# Mutating a nanobody against an SCP2 domain-containing protein

The target was an SCP2 domain-containing protein from unclassified Candidatus Aminicenantes.

Target sequence: MAYFKDEKEMLDVQRAFFSKVASDPEVGPQLRASKLIIRFISRDPEGTVTIDCRGAAEEGKYFGVAFGESPLSPDITLTTSADLGHEFWLGKANMVNALFSGKAKASGDVSLAMKFLPSLKRIAAIYKQVLTALDRQDLLLK

Starting nanobody, numbered sequentially rather than by an antibody scheme: QVQLVESGGGLVQPGRSLRLSCAASGYTLSVSLVAWYRQAPGKQRELVASIMVLWGTYYADSVKGRFTISRDNGKNTVYLQMNSLKPEDTAVYYCNVDLGKYWGQGTQVTVSS

Modelled complex:
């Protein structure tokens, strides 16, 4: 059974999540320093978010976040199902298996993914905090 | 300059074990996507196992339960533990990083009575 019933439910979570990451004083500067433009494309339900660590950011944010179409050219694009993407943000996805089995598709310079490694544990903690704040503890895959 | 050096290959009887090592210089394996491939005579090279920290592991169906990929970050080395070896595992085994960015020279594994 899918974790999100529709696009709106998924985007409500994603908007809260990326807003909190973009303002986080620990991971926000780390992502900004990467200078990457990263696109995440979701299927079932559909959704697109683009992270802009090079352009101007809103006050109180370390990087830009855009949902839907974006004119930016990403350095890395990752395409997954919404369910796999959810597991990835929780830090529970086997992305190596997903890439080699075709469940995830990556394009661009995937070696740049190494720039995310210092941030991944904190980002997963933020995702769990957002799910709890939205009363969606049912989505915490213990 | 980057070098990947495989070792640990040899001739063994079916049912025995070998441990392959991939040691790197000039490149940090602990934050790389590291893979073992193998190529038997007359066949295409195939992916055997892969690992990247925090991102998981992959095993080909033909080796699941018998082979284990691991790493020792202090030695900048990745291992392939190969148990219950079969004649079908006979191949040259290659270490690879970051989807073909660098390759080792290979180490021969022969499983034969």
């Amino acid at each position: 059974m899918a974790y999100f019933k529709d696009e709106k439910e998924m985007l409500d979570v994603q908007r809260a999540f990326f807003s909190k990451v973009a303002s986080d004083p620990e991971v926000g500067p780390q992502l900004r320093a990467s200078k990457l433009i990263i696109r995440f494309i979701s299927r079932d339900p559909e959704g697109t978010v683009t992270i802009d660590c090079r352009g101007a950011a809103e006050e109180g944010k370390y990087f830009g976040v855009a949902f839907g179409e974006s004119p930016l050219s990403p350095d890395i694009t990752l395409t997954t199902s919404a369910d796999l993407g959810h597991e990835f943000w929780l830090g529970k996805a086997n992305m190596v298996n997903a890439l080699f089995s075709g469940k995830a598709k990556a394009s661009g310079d995937v070696s740049l993914a190494m720039k995310f490694l210092p941030s991944l544990k904190r980002i997963a903690a933020i995702y769990k905090q957002v799910l709890t704040a939205l009363d969606r503890q049912d989505l915490l895959l213990k | 300059q980057v070098q990947l050096v495989e070792s640990g290959g040899g001739l063994v009887q079916p049912g025995r074990s070998l441990r392959l090592s991939c040691a790197a210089s000039g490149y940090t394996l602990s934050v790389s996507l590291v893979a073992w491939y193998r190529q038997a005579p007359g066949k295409q090279r195939e992916l055997v196992a892969s690992i990247m920290v925090l991102w998981g592991t992959y095993y080909a169906d033909s080796v699941k339960g018998r082979f284990t990929i691991s790493r020792d970050n202090g030695k900048n080395t990745v291992y392939l533990q190969m148990n219950s070896l079969k004649p079908e595992d006979t191949a040259v085994y290659y270490c690879n990083v970051d989807l073909g960015k660098y390759w080792g020279q290979g180490t021969q594994v022969t499983v034969s009575s």

All structures and effects on binding described here were computed, and none has been checked by experiment.

Trial 1. I51T changed an isoleucine in the binder's CDR2 loop that had no consistent contact with the target. When it was modeled, the complex was stabilized, and the mutation was kept. T51 only grazed target V96, while binder W55 lost contact with target L117, so the contacts did not explain the gain.

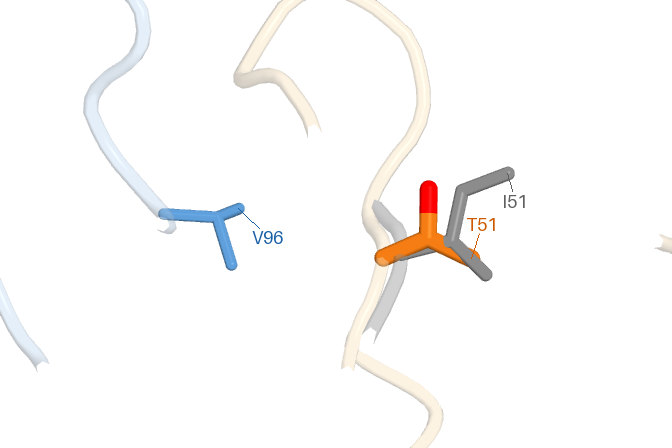
I51T near target V96, with the old side chain in gray, the new one in orange and target residues in blue. Dashes in these pictures mark polar contacts in a single prediction; a bond that most other predictions lack is treated as absent in the text.

Trial 2. S50A removed the hydroxyl from a CDR2 serine resting against target F100. This variant was a stronger predicted binder than the best design so far and was carried forward. A50 still met F100, and a nonpolar methyl group probably suited that aromatic ring better than a partly buried hydroxyl.

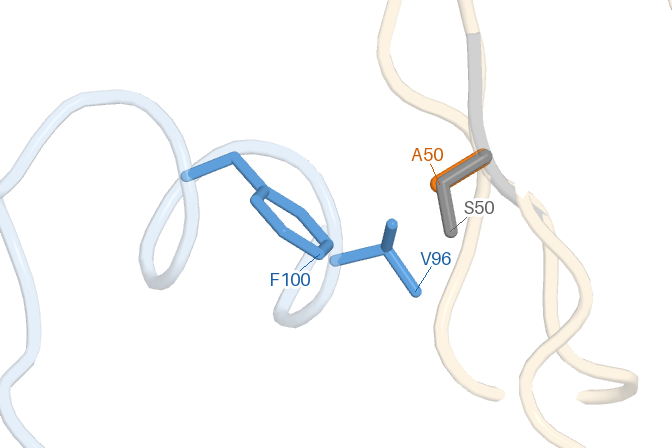
S50A beside target V96 and F100.

Trial 3. G56T added a branched side chain to a CDR2 glycine that brushed target N94 and V96. Predicted binding deteriorated sharply. The nanobody could no longer be placed reliably on the target. Glycine can adopt backbone angles that other residues resist, and the loop may have depended on that freedom.

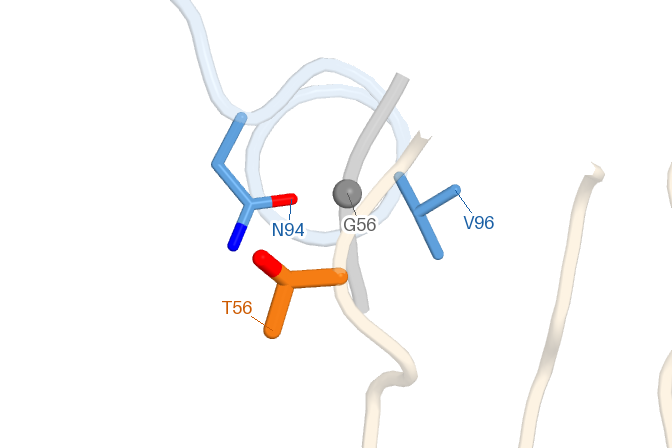
G56T with target N94 and V96.

Trial 4. Y58I replaced a CDR2 tyrosine lying against target V96, N97 and F100. The change was roughly neutral for predicted affinity and was not kept. I58 reached the same residues, suggesting that the ring was dispensable for this packing. Elsewhere, binder K101 gained a salt bridge to target D109, and binder L54 lost touch with target K121.

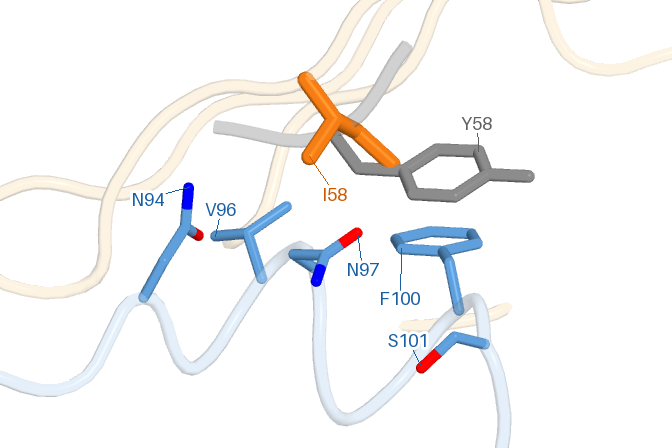
Y58I among target N94, V96, N97, F100 and S101.

Trial 5. V31I lengthened a CDR1 valine that leaned on target L117. In the model, the stability of the complex was essentially unaffected, so valine stayed. I31 also met L117, and its extra carbon apparently found nothing more to grip.

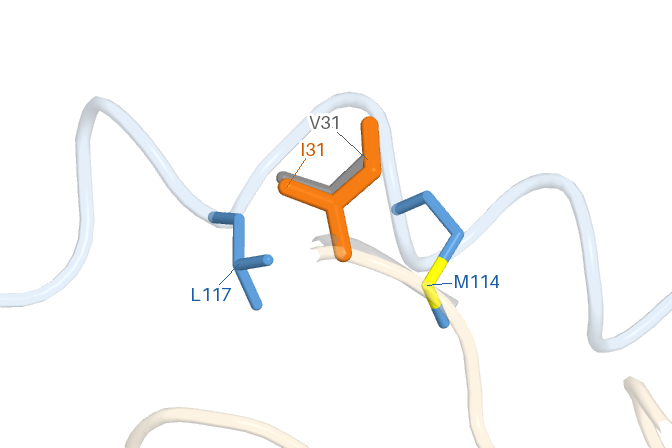
V31I next to target M114 and L117.

Trial 6. W55I replaced a CDR2 tryptophan that, in the best design so far, nestled among target F88, M95, A113, L117 and L120 and formed backbone hydrogen bonds with M95 and V96. The variant was a weaker predicted binder and was dropped. I55 touched M95, V96 and L117 but lost F88, A113, L120 and the hydrogen bond to V96. It was probably too small to fill this hydrophobic pocket.

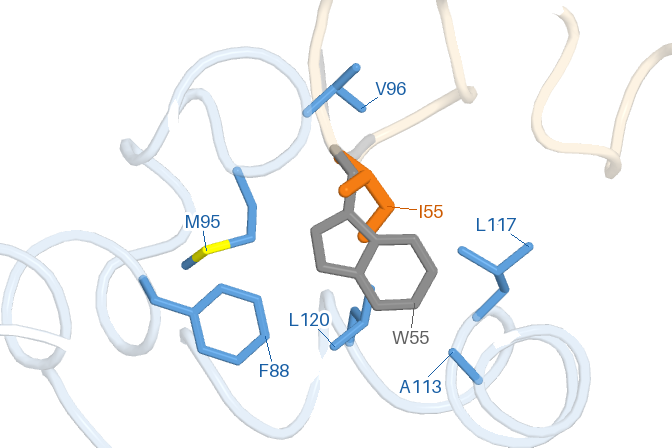
W55I among target F88, M95, V96, A113, L117 and L120.

Trial 7. L99P altered a leucine in the binder's CDR3 that sat against target F100 and V110. Computed binding fell below that of the best design so far. P99 made no lasting contact, and binder L54 parted from target K121. Proline likely lacked the reach to cover the nonpolar patch and may also have bent the loop.

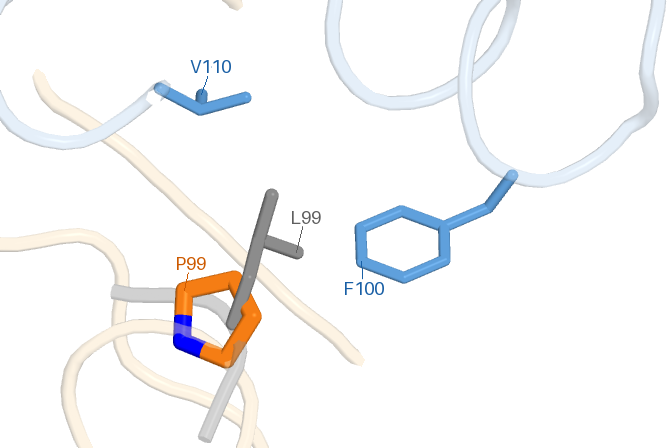
L99P facing target F100 and V110.

Trial 8. A50P put proline in place of the binder alanine touching target F100. The change greatly reduced predicted affinity. No dependable bound arrangement emerged, leaving no contacts to interpret. Proline restricts the backbone and lacks an amide hydrogen, so it may have disrupted the strand leading into the CDR2 turn.

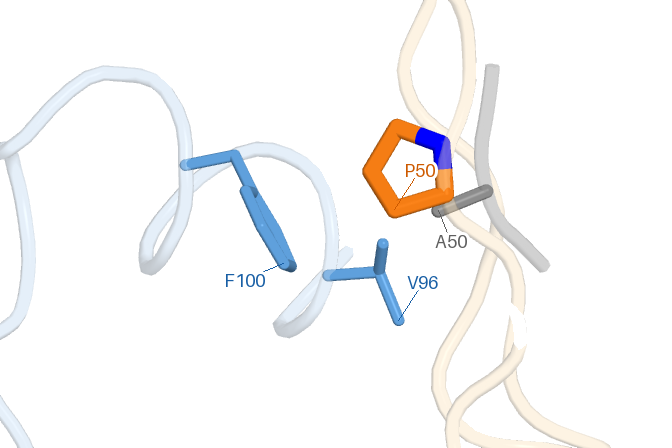
A50P with target V96 and F100.

Trial 9. Y58H swapped the binder tyrosine contacting target V96, N97 and F100 for a smaller, polar ring. When it was modeled, the complex became more stable, and histidine was adopted. H58 preserved that packing and added a hydrogen bond to N97, while binder W55 picked up target L99. The hydrogen bond, which isoleucine could not offer, was a plausible source of the gain.

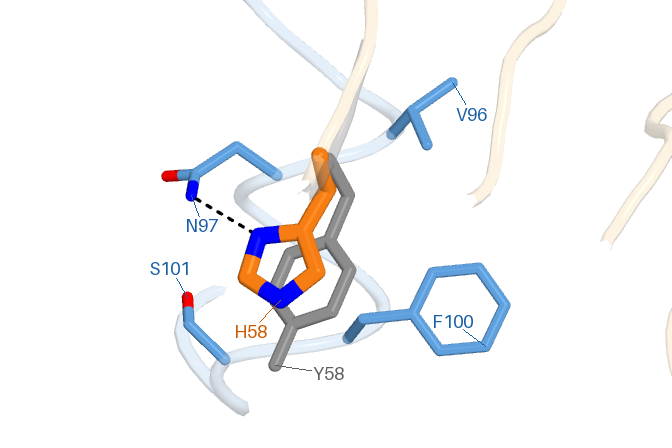
Y58H alongside target V96, N97, F100 and S101.

Trial 10. K101T shortened a CDR3 lysine that lay against target S111 and hydrogen-bonded to it. This variant was predicted to bind more weakly than the best design so far. T101 had no persistent target contact, probably because threonine, although polar, was too short to span the gap.

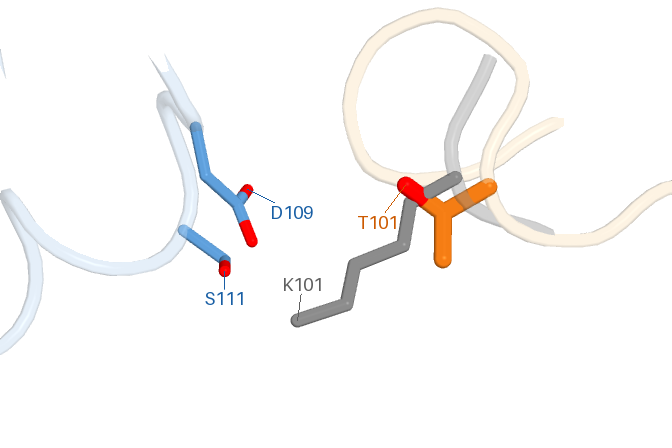
K101T opposite target D109 and S111.

Trial 11. V53A trimmed a CDR2 valine in contact with target L117. Predicted binding held about steady, and the mutation was not retained. A53 only skimmed L117, while binder W55 traded target L99 for L117. That shift may have compensated, or the valine may simply have contributed little.

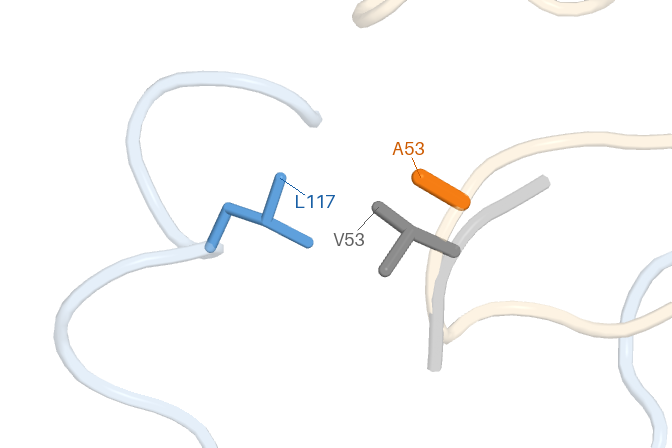
V53A near target L117.

Trial 12. W55F changed the binder tryptophan, which now touched target F88, M95 and L99 and still paired its backbone with M95 and V96. The change greatly enhanced predicted affinity and was kept. F55 preserved the backbone hydrogen bonds and settled against F88, M95, L117 and L120. Binder M52 moved from target L117 to A113, and binder L54 gained L117. Phenylalanine seemed to fill the pocket better than isoleucine while fitting more easily than tryptophan.

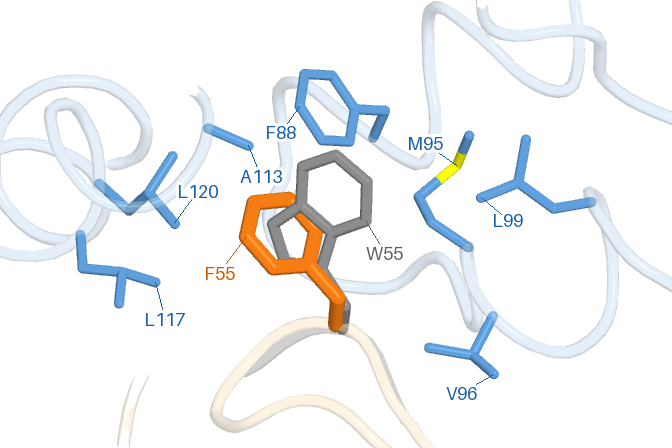
W55F among target F88, M95, V96, L99, A113, L117 and L120.

Trial 13. D98Y replaced a CDR3 aspartate that touched target S111. When it was modeled, the complex was severely destabilized. Y98 reached target D109 as well as S111, but binder K101 lost the salt bridge it had been making with D109. Binder L99 also lost target F100, and binder M52 lost target A113. The bulky ring likely displaced more useful interactions.

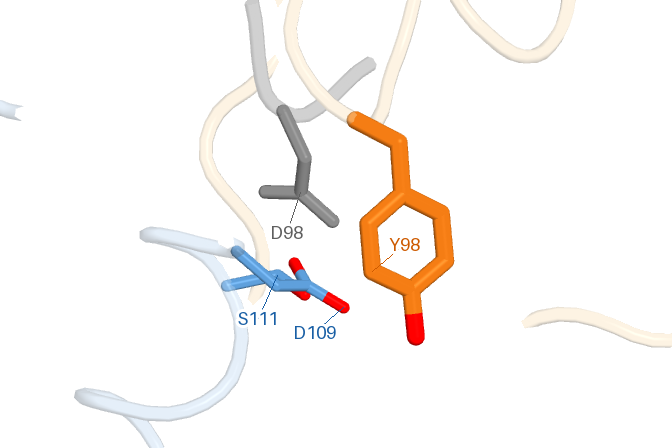
D98Y beside target D109 and S111.

Trial 14. A50S restored the original serine where the binder's alanine met target F100. The variant was a weaker predicted binder than the best design so far, so alanine remained. S50 still touched F100, but binder L33 no longer did. Together with trial 2, this pointed to a preference for a small nonpolar side chain here.

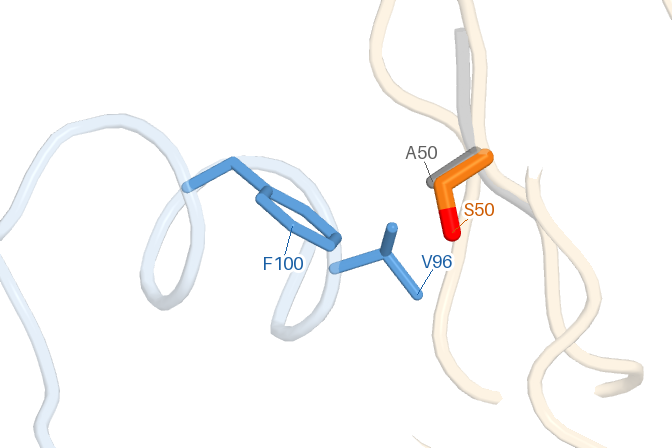
A50S next to target V96 and F100.

Trial 15. V53I enlarged the binder valine resting on target L117. Computed binding was about level with the best design so far, and valine was retained. I53 made the same contact. Since alanine had also made little difference, this position appeared tolerant of modest changes in size.

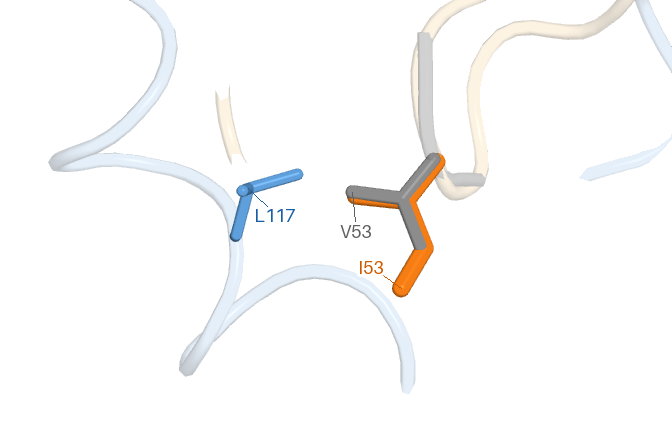
V53I with target L117.

Trial 16. G56R placed a long, charged side chain at the binder glycine that lightly touched target N94 and V96. The change caused a large loss of predicted affinity. R56 itself only grazed the same residues. Binder M52, however, left target A113 for V96, M114 and L117, and binder V31 lost M114 and L117. As with threonine, replacing glycine probably distorted the loop.

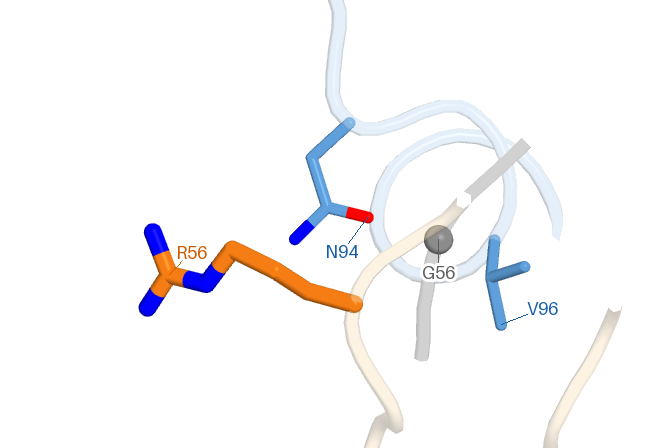
G56R near target N94 and V96.

Trial 17. V31H introduced a polar ring at the binder valine that by now contacted both target M114 and L117. The modeled complex was destabilized, and the mutation was discarded. H31 kept both partners, but binder M52 lost target A113. Histidine may have been too broad or too polar for this greasy surface.

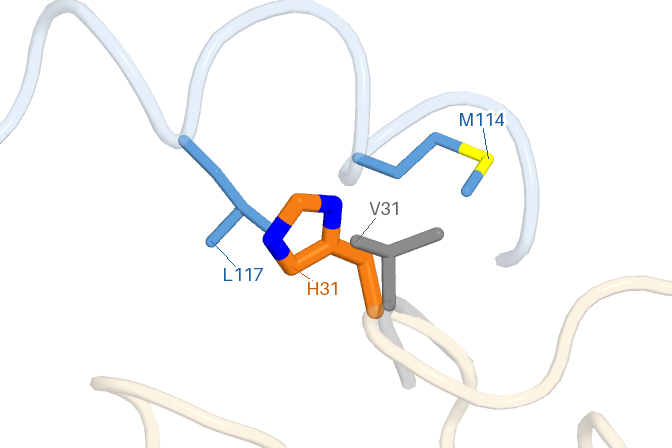
V31H facing target M114 and L117.

Trial 18. V31F gave the same binder position, against target M114 and L117, a nonpolar ring. This variant was a weaker predicted binder than the best design so far and was set aside. F31 held those contacts, but binder V53 lost L117. Both rings had done worse while isoleucine was tolerated, suggesting that shape mattered more than polarity.

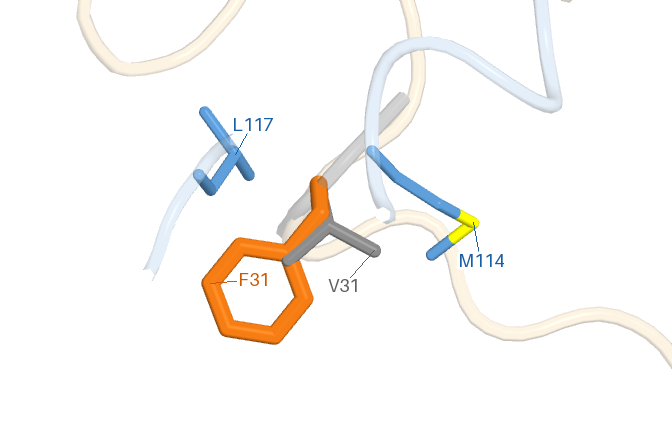
V31F alongside target M114 and L117.

The best design overall carried S50A+I51T+W55F+Y58H. It was predicted to bind far better than the starting nanobody, with a confidently modeled interface.

Final sequence: QVQLVESGGGLVQPGRSLRLSCAASGYTLSVSLVAWYRQAPGKQRELVAATMVLFGTHYADSVKGRFTISRDNGKNTVYLQMNSLKPEDTAVYYCNVDLGKYWGQGTQVTVSS

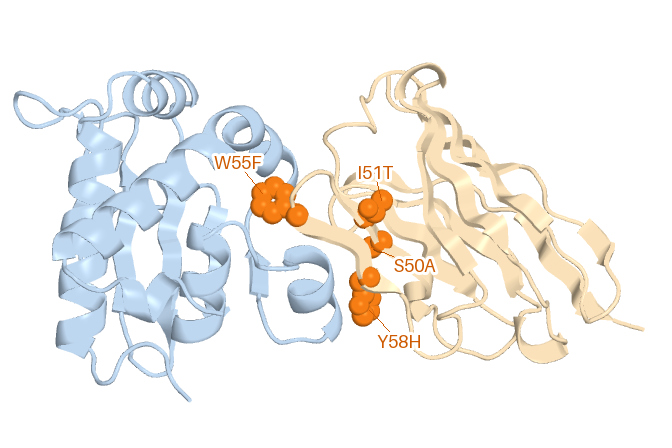
The whole final complex, with the target in pale blue, the binder in pale orange and the side chains changed by S50A+I51T+W55F+Y58H as orange spheres.

The predictions favored a largely hydrophobic interface built around CDR2. Binder position 55 did best with phenylalanine in the pocket formed by target F88, M95, L117 and L120, its backbone bonded to M95 and V96. Around target F100, the preferred binder residues were alanine at 50, leucine at 99 and a histidine at 58 that could also hydrogen-bond to target N97. Threonine was favored at binder position 51, for unclear reasons.

Near target L117, binder position 31 suited a compact aliphatic side chain, while 53 accepted alanine, valine or isoleucine. At the polar patch formed by target D109 and S111, the models favored keeping binder D98 and the long, positively charged K101. The binder changes to avoid were threonine or arginine in place of G56, proline at 50 or 99, rings at 31, tyrosine at 98, isoleucine at 55 and threonine at 101.